# Nanobody variants against ribosomal protein uL24

The target was large ribosomal subunit protein uL24: MHVKKGDTVQVISGSDKGKVGEILRVYPETSKVVVKGVNVRTKHVKPQQEGESGQIQTFEAPIHSSNVLPYSTKQKVASRISYTFNADGRKVRMLKKTGEIID

The starting nanobody, numbered sequentially and not by an antibody scheme, was: EVQLVESGGGLVQPGGSLRLSCAASGFTFGGYVMSWVRQAPGKGLEWVADILPDEDATYYVDSVKGRFTISRDNAKKSLYLQMNSLRAEDTAVYYCARVAPGQSPTSDFDHRGQGTLVTVSS

Predicted complex (target, then binder):
């Protein structure tokens, strides 16, 4: 999967298109990601005991990773990645449009 | 006070099955994403499975897909992990964990239980 937990990404399709957020979780088997502030769902949690009030909870539901690209906050652009090697010889991800190393 | 109490661990032969339970109290259980995580001897924590508040949305690490089933009973404030076709590499302490709210900037999990040991050995 081209993105990892902690990456800043932009949503490139769907109802949240244009939103930028940090990846909170990844689900590699299904190619899904959870992005902060994206695909936010509301759950009305019913009272479980007499006298207890119900509650409203929010959570980010997963979206498919094909709907996001890594995002440069410096240049305000989403970009696909390529790979390069750092000074230590380790393979790292680089934004194709900006040349920024994101690892 | 938030409490998560795991049970159901034990010694089982390869290919066997176990069902883990987690009893939750002190919070609105039905509103949280819940997780199972595990820690093998000498290893760090590994995420195993998530279940979203709407019980139909479940996610698994690749190594357990098709063998483990996460489920929840919001009326009983309980989380479960059905573990089938167990392998030696599944040996670990299994923790029930509450996923941090989406507005938290810090941790994947804000609470976890004491754990229950699963040993898969012939």
């Amino acid at each position: 999967m081209h993105v990892k937990k902690g990456d800043t990404v932009q949503v490139i399709s769907g109802s949240d298109k244009g939103k930028v957020g940090e990846i909170l979780r990844v689900y590699p088997e299904t190619s899904k990601v959870v992005v902060k502030g994206v695909n936010v769902r509301t759950k009305h949690v019913k009272p479980q005991q007499e006298g207890e009030s119900g509650q409203i909870q929010t959570f980010e539901a997963p979206i498919h990773s094909s709907n996001v690209l890594p995002y440069s906050t410096k240049q305000k652009v989403a970009s696909r990645i390529s790979y390069t090697f750092n000074a230590d010889g380790r393979k790292v991800r680089m934004l194709k449009k900006t040349g920024e190393i994101i690892d | 006070e938030v409490q998560l109490v795991e049970s159901g661990g034990g010694l089982v032969q390869p290919g066997g099955s176990l069902r883990l339970s987690c009893a939750a109290s002190g919070f609105t259980f039905g509103g949280y994403v819940m997780s199972w995580v595990r820690q093998a001897p000498g290893k760090g924590l590994e995420w195993v499975a998530d279940i979203l508040p709407d019980e139909d949305a479940t996610y698994y690490v690749d190594s357990v897909k098709g063998r483990f089933t996460i489920s929840r009973d919001n009326a009983k404030k309980s989380l479960y992990l059905q573990m089938n076709s167990l392998r030696a590499e599944d040996t670990a302490v299994y923790y029930c964990a509450r996923v941090a709210p989406g507005q938290s900037p810090t941790s994947d999990f804000d609470h976890r239980g004491q754990g229950t040991l699963v040993t898969v050995s012939s």

Every structure and change in binding described here was predicted by computation, and none was measured.

## CDR2 and the target's R25, Y27 and F59

We began with D50S+L52P, both in the binder's CDR2. D50 had formed a salt bridge with the target's R25 and both hydrogen-bonded to and leaned against its Y27, while L52 had rested on the target's F59 and P62. The predicted consequence was greatly weakened binding, and the start remained the running best. No reliable pose emerged. Serine removed a charge and proline restricted the backbone, so either could have been responsible.

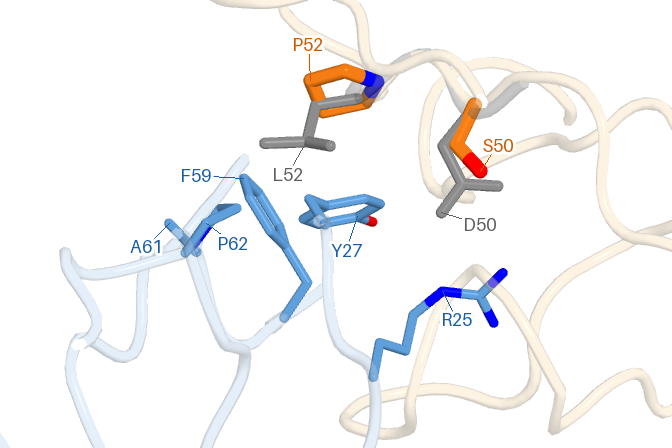
D50S+L52P overlaid on the earlier pose near target R25, Y27, F59 and P62, with old side chains gray, new ones orange and target residues blue. Each close-up shows one of several predicted models, with close polar atoms joined by dashes; the text follows the consensus of the predictions, so the two can differ.

Next came D50G alone, which removed the side chain that had engaged the target's R25 and Y27. The calculation suggested far poorer binding. This variant could not be placed with confidence either, but it showed that a change at position 50 was enough, probably through loss of the salt bridge and hydrogen bond.

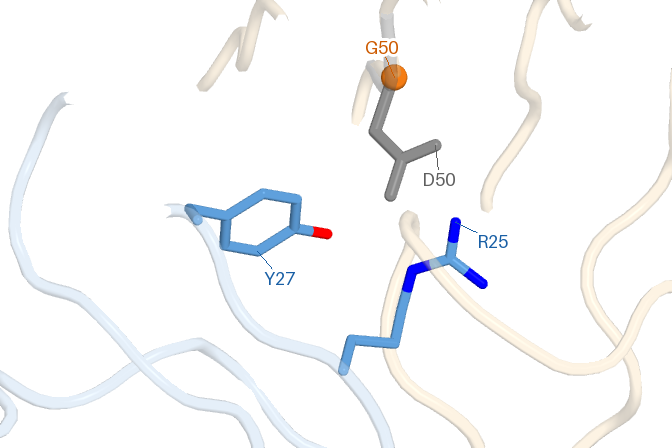
D50G overlaid on the earlier pose beside target R25 and Y27.

L52F then put an aromatic ring where leucine had touched the target's F59 and P62. This binder was a far stronger predicted hit and became the running best. F52 kept both contacts and also reached the target's Y27, although binder K65 lost its salt bridge to target E29. The broader ring likely covered this patch of aromatic residues and proline more fully.

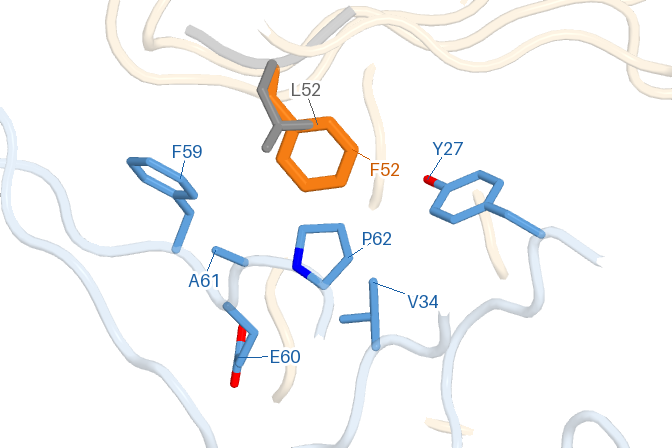
L52F among target Y27, V34, F59 and P62.

With F52 in place, we came to D50F+E55D. Binder D50 had still held the target's R25 and Y27, whereas E55, also in CDR2, had no lasting partner. Against the running best, the prediction was far worse, and no trustworthy pose was found. Phenylalanine could not supply a negative charge for R25, which seemed the likelier cause, though E55D was not tested separately.

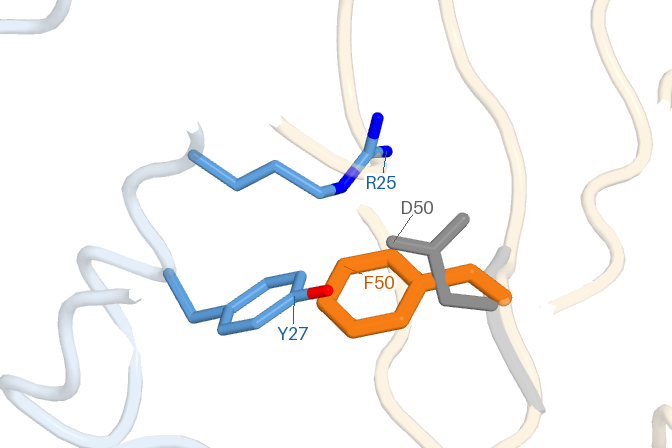
D50F overlaid on the earlier pose beside target R25 and Y27.

## The flanking contacts of the CDR loops

T28A+D108P changed two loops. In CDR1, T28 had lain against the target's V45 and Q55, and in CDR3, D108 had formed a salt bridge with its K5. The modelled result was strengthened binding, and both replacements were carried forward.

A28 kept the same neighbours, while P108 made no persistent contact. Elsewhere, binder Y32 gained a hydrogen bond to target Q57, and the bridge from K65 to target E29 returned. Binder G30 lost a backbone hydrogen bond to target K43, and V99 left target R25. The loops may have settled differently, but neither replacement could be credited alone.

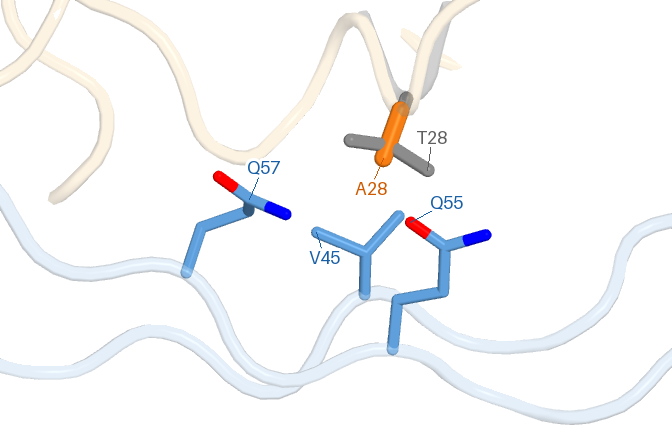
T28A near target V45, Q55 and Q57.

G102D added an acidic side chain to CDR3, where the glycine backbone had hydrogen-bonded to the target's E60. Modelling pointed to poorer binding, and the variant was set aside. D102 only grazed the target's L24 and K36. Binder Q103 gained contact with L24, but the links from Y32 to target Q57 and from K65 to target E29 disappeared. A negative charge so near E60 may have been unwelcome.

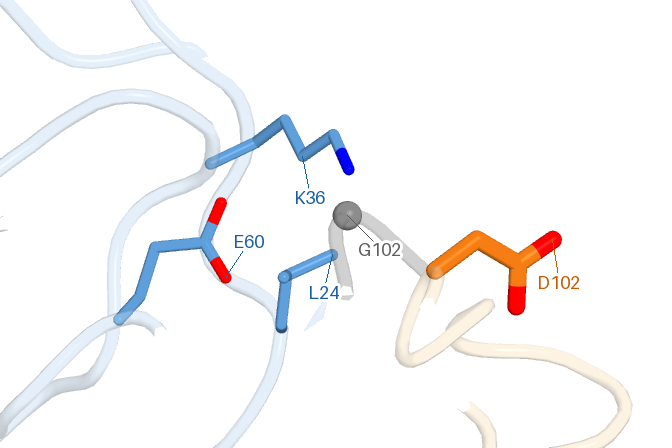
G102D near target L24, K36 and E60.

In D56N+F109Y, the old CDR2 aspartate had no regular contact, and the old CDR3 phenylalanine had just brushed the target's R25. This binder was predicted to be comparable to the running best and was not adopted. N56 remained unengaged, while the hydroxyl of Y109 allowed a hydrogen bond to R25. The backbones of binder G30 and G102 also gained bonds to target K43 and K36, respectively. Such bonds may only have repaid the cost of taking polar groups out of water.

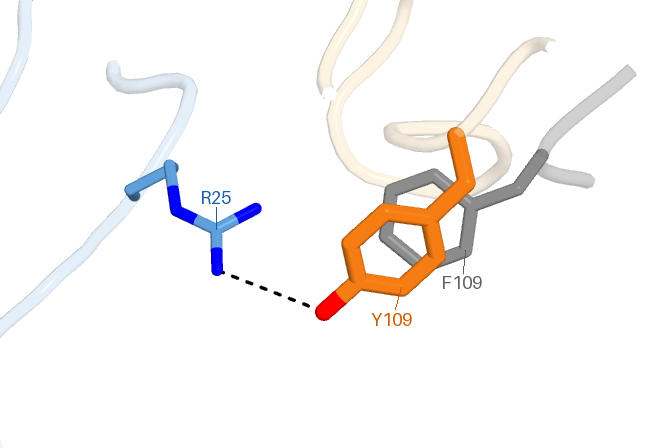
F109Y beside target R25.

D56N by itself neutralized that same partnerless aspartate. Set against the running best, it was computed to be about equivalent, so D56 stayed. N56 again found no partner, though the backbone of binder A75 picked up a hydrogen bond to target Q48. The charge at position 56 apparently mattered little.

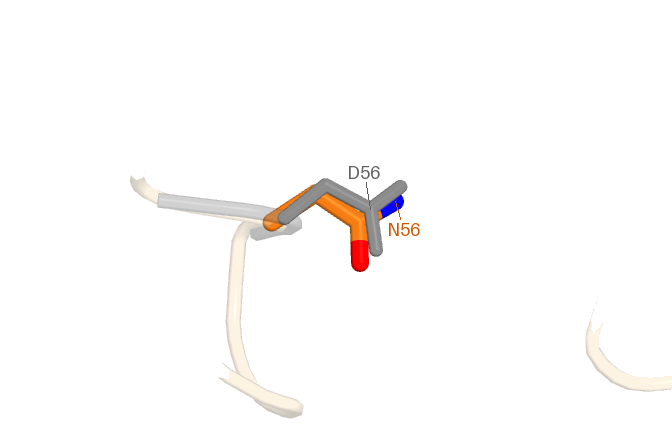
D56N, with no target residue close enough to be drawn.

## The surface around the target's F59 and P62

P53W+P105M exchanged two prolines for larger residues. In CDR2, P53 had sat on the target's F59 and made a backbone hydrogen bond to its K43. In CDR3, P105 had nestled against the target's K5, L24 and R25. The expected consequence was much weaker binding, with no dependable pose. Crowding or a loss of loop rigidity could have explained it, at either site.

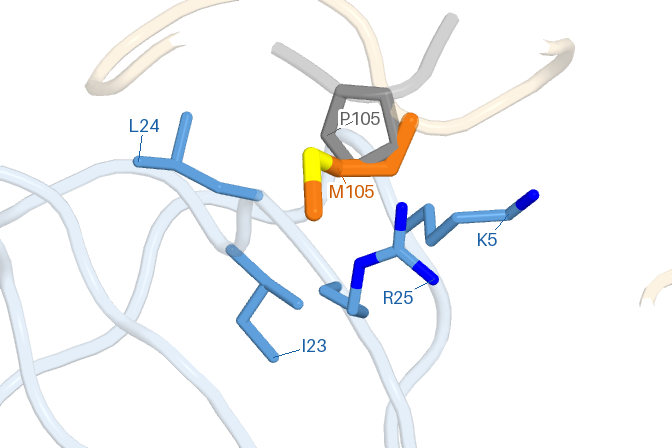
P105M near target K5, I23, L24 and R25.

A28L+F52R enlarged the alanine beside the target's V45 and Q55 and replaced the ring lying on its Y27, F59 and P62. The evaluation suggested far poorer predicted binding. L28 kept the alanine's partners. R52 hydrogen-bonded to the target's Y27 and the backbone of E60 and still touched P62, but it no longer covered F59. Binder Y32 and G102 also lost their hydrogen bonds, while G30 gained one. Polar bonds were plausibly a poor exchange for aromatic packing, although L28 may have shared the blame.

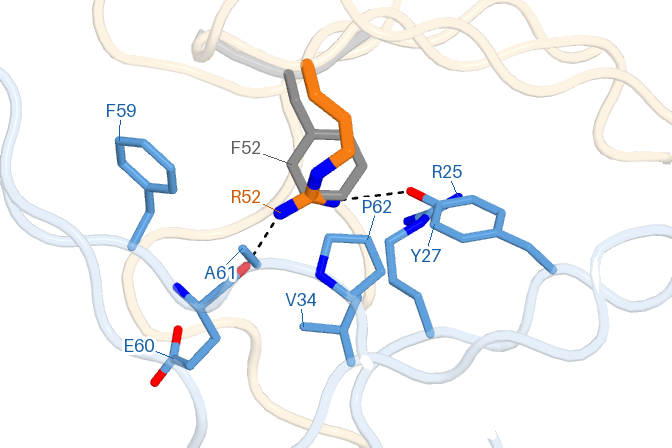
F52R among target Y27, F59, E60 and P62.

Y59A trimmed a CDR2 tyrosine that had stretched across the target's Y27, T30, K32 and P62. The resulting binder was a far weaker predicted hit than the running best. A59 reached only Y27. Because this was a single replacement, the inference was fairly direct: a methyl group could not fill the space that the ring had occupied.

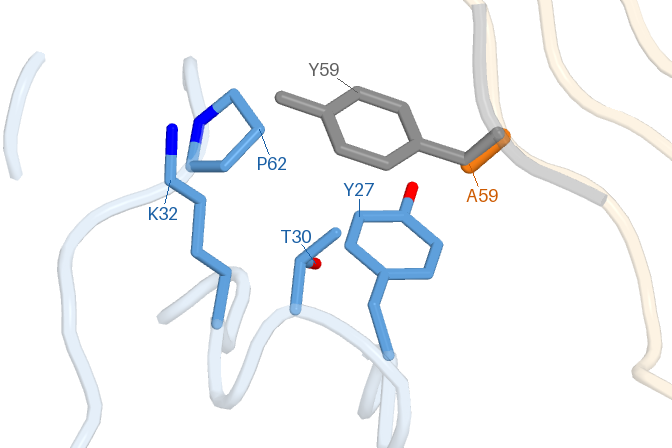
Y59A near target Y27, T30, K32 and P62.

## CDR3, position 50 and the target's L24 and R25

G102S+F109Y combined two CDR3 replacements. The G102 backbone had bonded to the target's E60, and F109 had made only glancing contact with its R25. Compared with the running best, the pair was predicted to be better, and both were kept.

S102 lightly touched the target's K36, and Y109 hydrogen-bonded to R25. Binder Q103 now lay against target L24 and made a backbone hydrogen bond to K36. Since F109Y had made little difference alongside D56N, the serine or the combination may have mattered, perhaps by repositioning Q103 without adding a charge. G102S was never tested alone.

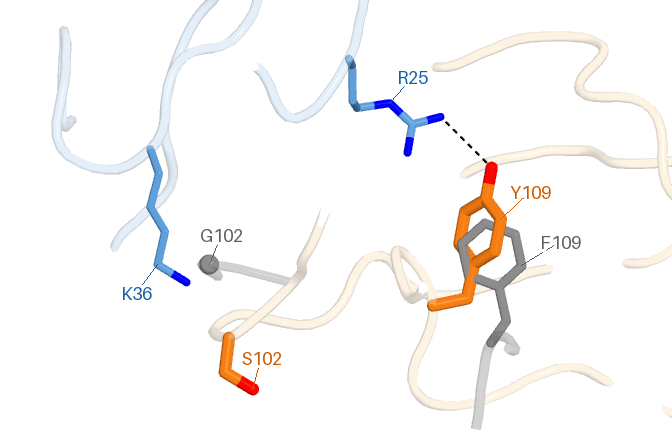
G102S+F109Y near target R25 and K36, with the old binder overlaid on the new pose.

On that background came D50I+P105Y. Binder D50 had retained its hold on the target's R25 and Y27. P105 had by then fitted against the target's K5, G6, E22 and L24, with a backbone hydrogen bond to K5. The computed effect was severely weakened binding, and the pose was uncertain. Losing the aspartate could have sufficed, so the tyrosine's share was unknown.

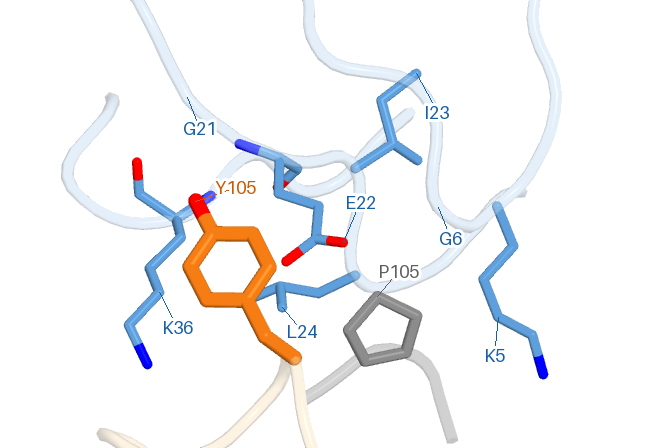
P105Y overlaid on the earlier pose near target K5, G6, E22, L24 and K36.

D50M+P105Y placed the same tyrosine where proline had met the target's K5 and its neighbours, this time with methionine replacing the aspartate at target R25 and Y27. The prediction indicated far poorer binding and offered no convincing pose. Methionine was more flexible than isoleucine, but presumably no more able to stand in for a carboxylate.

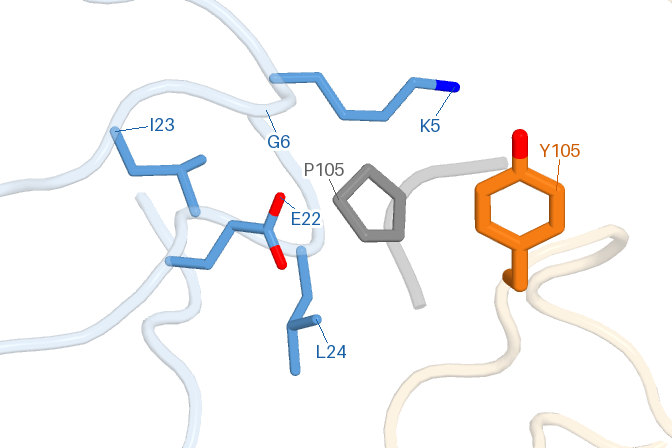
P105Y overlaid on the earlier pose near target K5, G6, E22 and L24.

D50Y alone offered a ring and a hydroxyl in place of the acid that had paired with the target's R25 and Y27. This binder was modelled as a much weaker hit than the running best, with no well-defined placement. Tyrosine could in principle stack and hydrogen-bond, yet it fared much as glycine had. The missing carboxylate was a simpler common explanation than size.

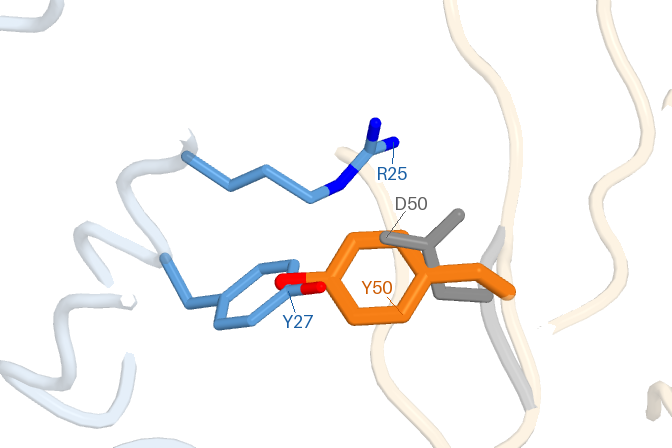
D50Y overlaid on the earlier pose beside target R25 and Y27.

## CDR3 and the target's K5 and E22

P105A removed the ring that had touched the target's K5, G6, E22 and L24. Relative to the running best, predicted binding was about the same, and proline stayed. A105 kept the backbone bond to K5 and contact with K5 and E22, but not with G6 or L24. Binder Y59 also lost touch with target K32. Those contacts seemed to contribute little.

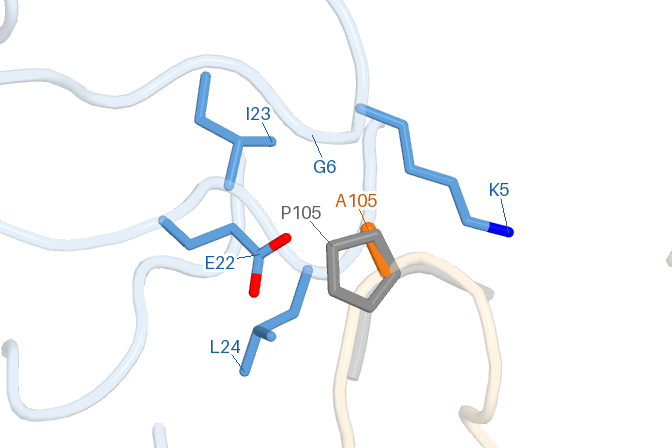
P105A near target K5, G6, E22 and L24.

Q103W+P105S changed that proline along with the glutamine that had rested on the target's L24 and bonded through its backbone to K36. The predicted consequence was preserved binding, and the pair was not adopted. W103 spread over the target's L24, R25 and V34 and hydrogen-bonded to E60. S105 kept the backbone bond to K5, touched K5 and E22, and added a hydrogen bond to E22. Binder S35 gained a bond to target R25, and P53 settled against target K43. The contacts did not explain why this richer interface brought no gain.

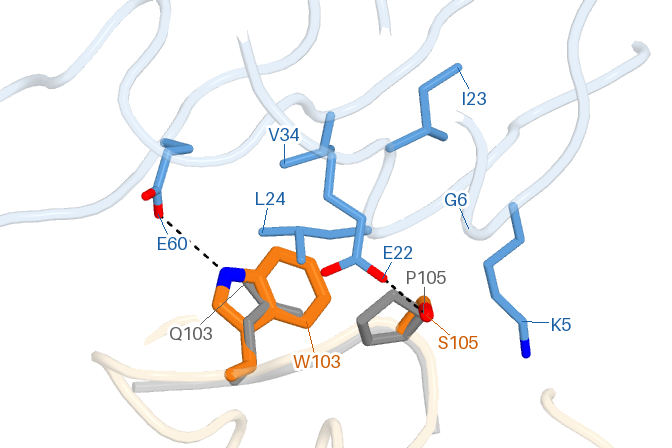
Q103W+P105S near target K5, E22, L24, V34 and E60.

P105S alone replaced the proline beside the target's K5, G6, E22 and L24. The calculation suggested essentially unchanged binding, so the running best stood. S105 made the same contacts as in the paired variant, and binder D62 came against target E29. Proline, alanine and serine all preserved the backbone bond to K5, which may be why they behaved alike.

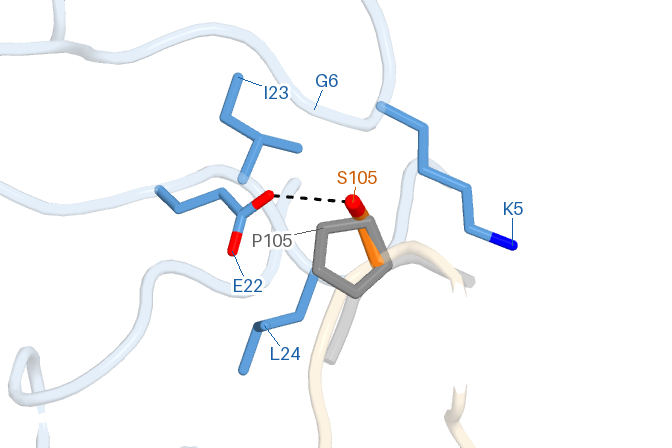
P105S near target K5, G6, E22 and L24.

## The whole interface

The best design overall carried T28A+L52F+G102S+D108P+F109Y. It had a confidently modelled interface and was predicted to bind far better than the start.

Its sequence was: EVQLVESGGGLVQPGGSLRLSCAASGFAFGGYVMSWVRQAPGKGLEWVADIFPDEDATYYVDSVKGRFTISRDNAKKSLYLQMNSLRAEDTAVYYCARVAPSQSPTSPYDHRGQGTLVTVSS

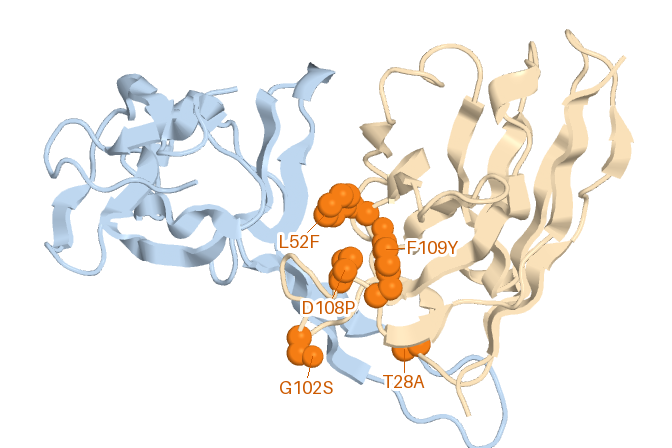
The final complex, with the target pale blue, the binder pale orange and the side chains that differ from the start as orange spheres.

So what did this target want from a binder? Above all, the predictions favored three CDR2 side chains: an aspartate at 50 to meet the target's R25 and Y27, a phenylalanine at 52 to cover its Y27, F59 and P62, and a tyrosine at 59 to span its Y27, T30, K32 and P62.

Around that core, they favored binder A28 with P108, and S102 with Y109, each supported only as a pair. Position 105 accepted proline, alanine or serine, position 56 accepted aspartate or asparagine, and position 103 tolerated tryptophan alongside S105.

The clearest things to avoid were removing the acid at 50, cutting back the ring at 59 and adding an acid at 102. Proline or arginine at 52 and bulky residues at 28, 53 or 105 were also suspect, though each appeared only with another replacement. Extra hydrogen bonds often left predicted binding unchanged, and the favored designs were those that kept the charge pair with the target's R25 and broad aromatic packing beside it.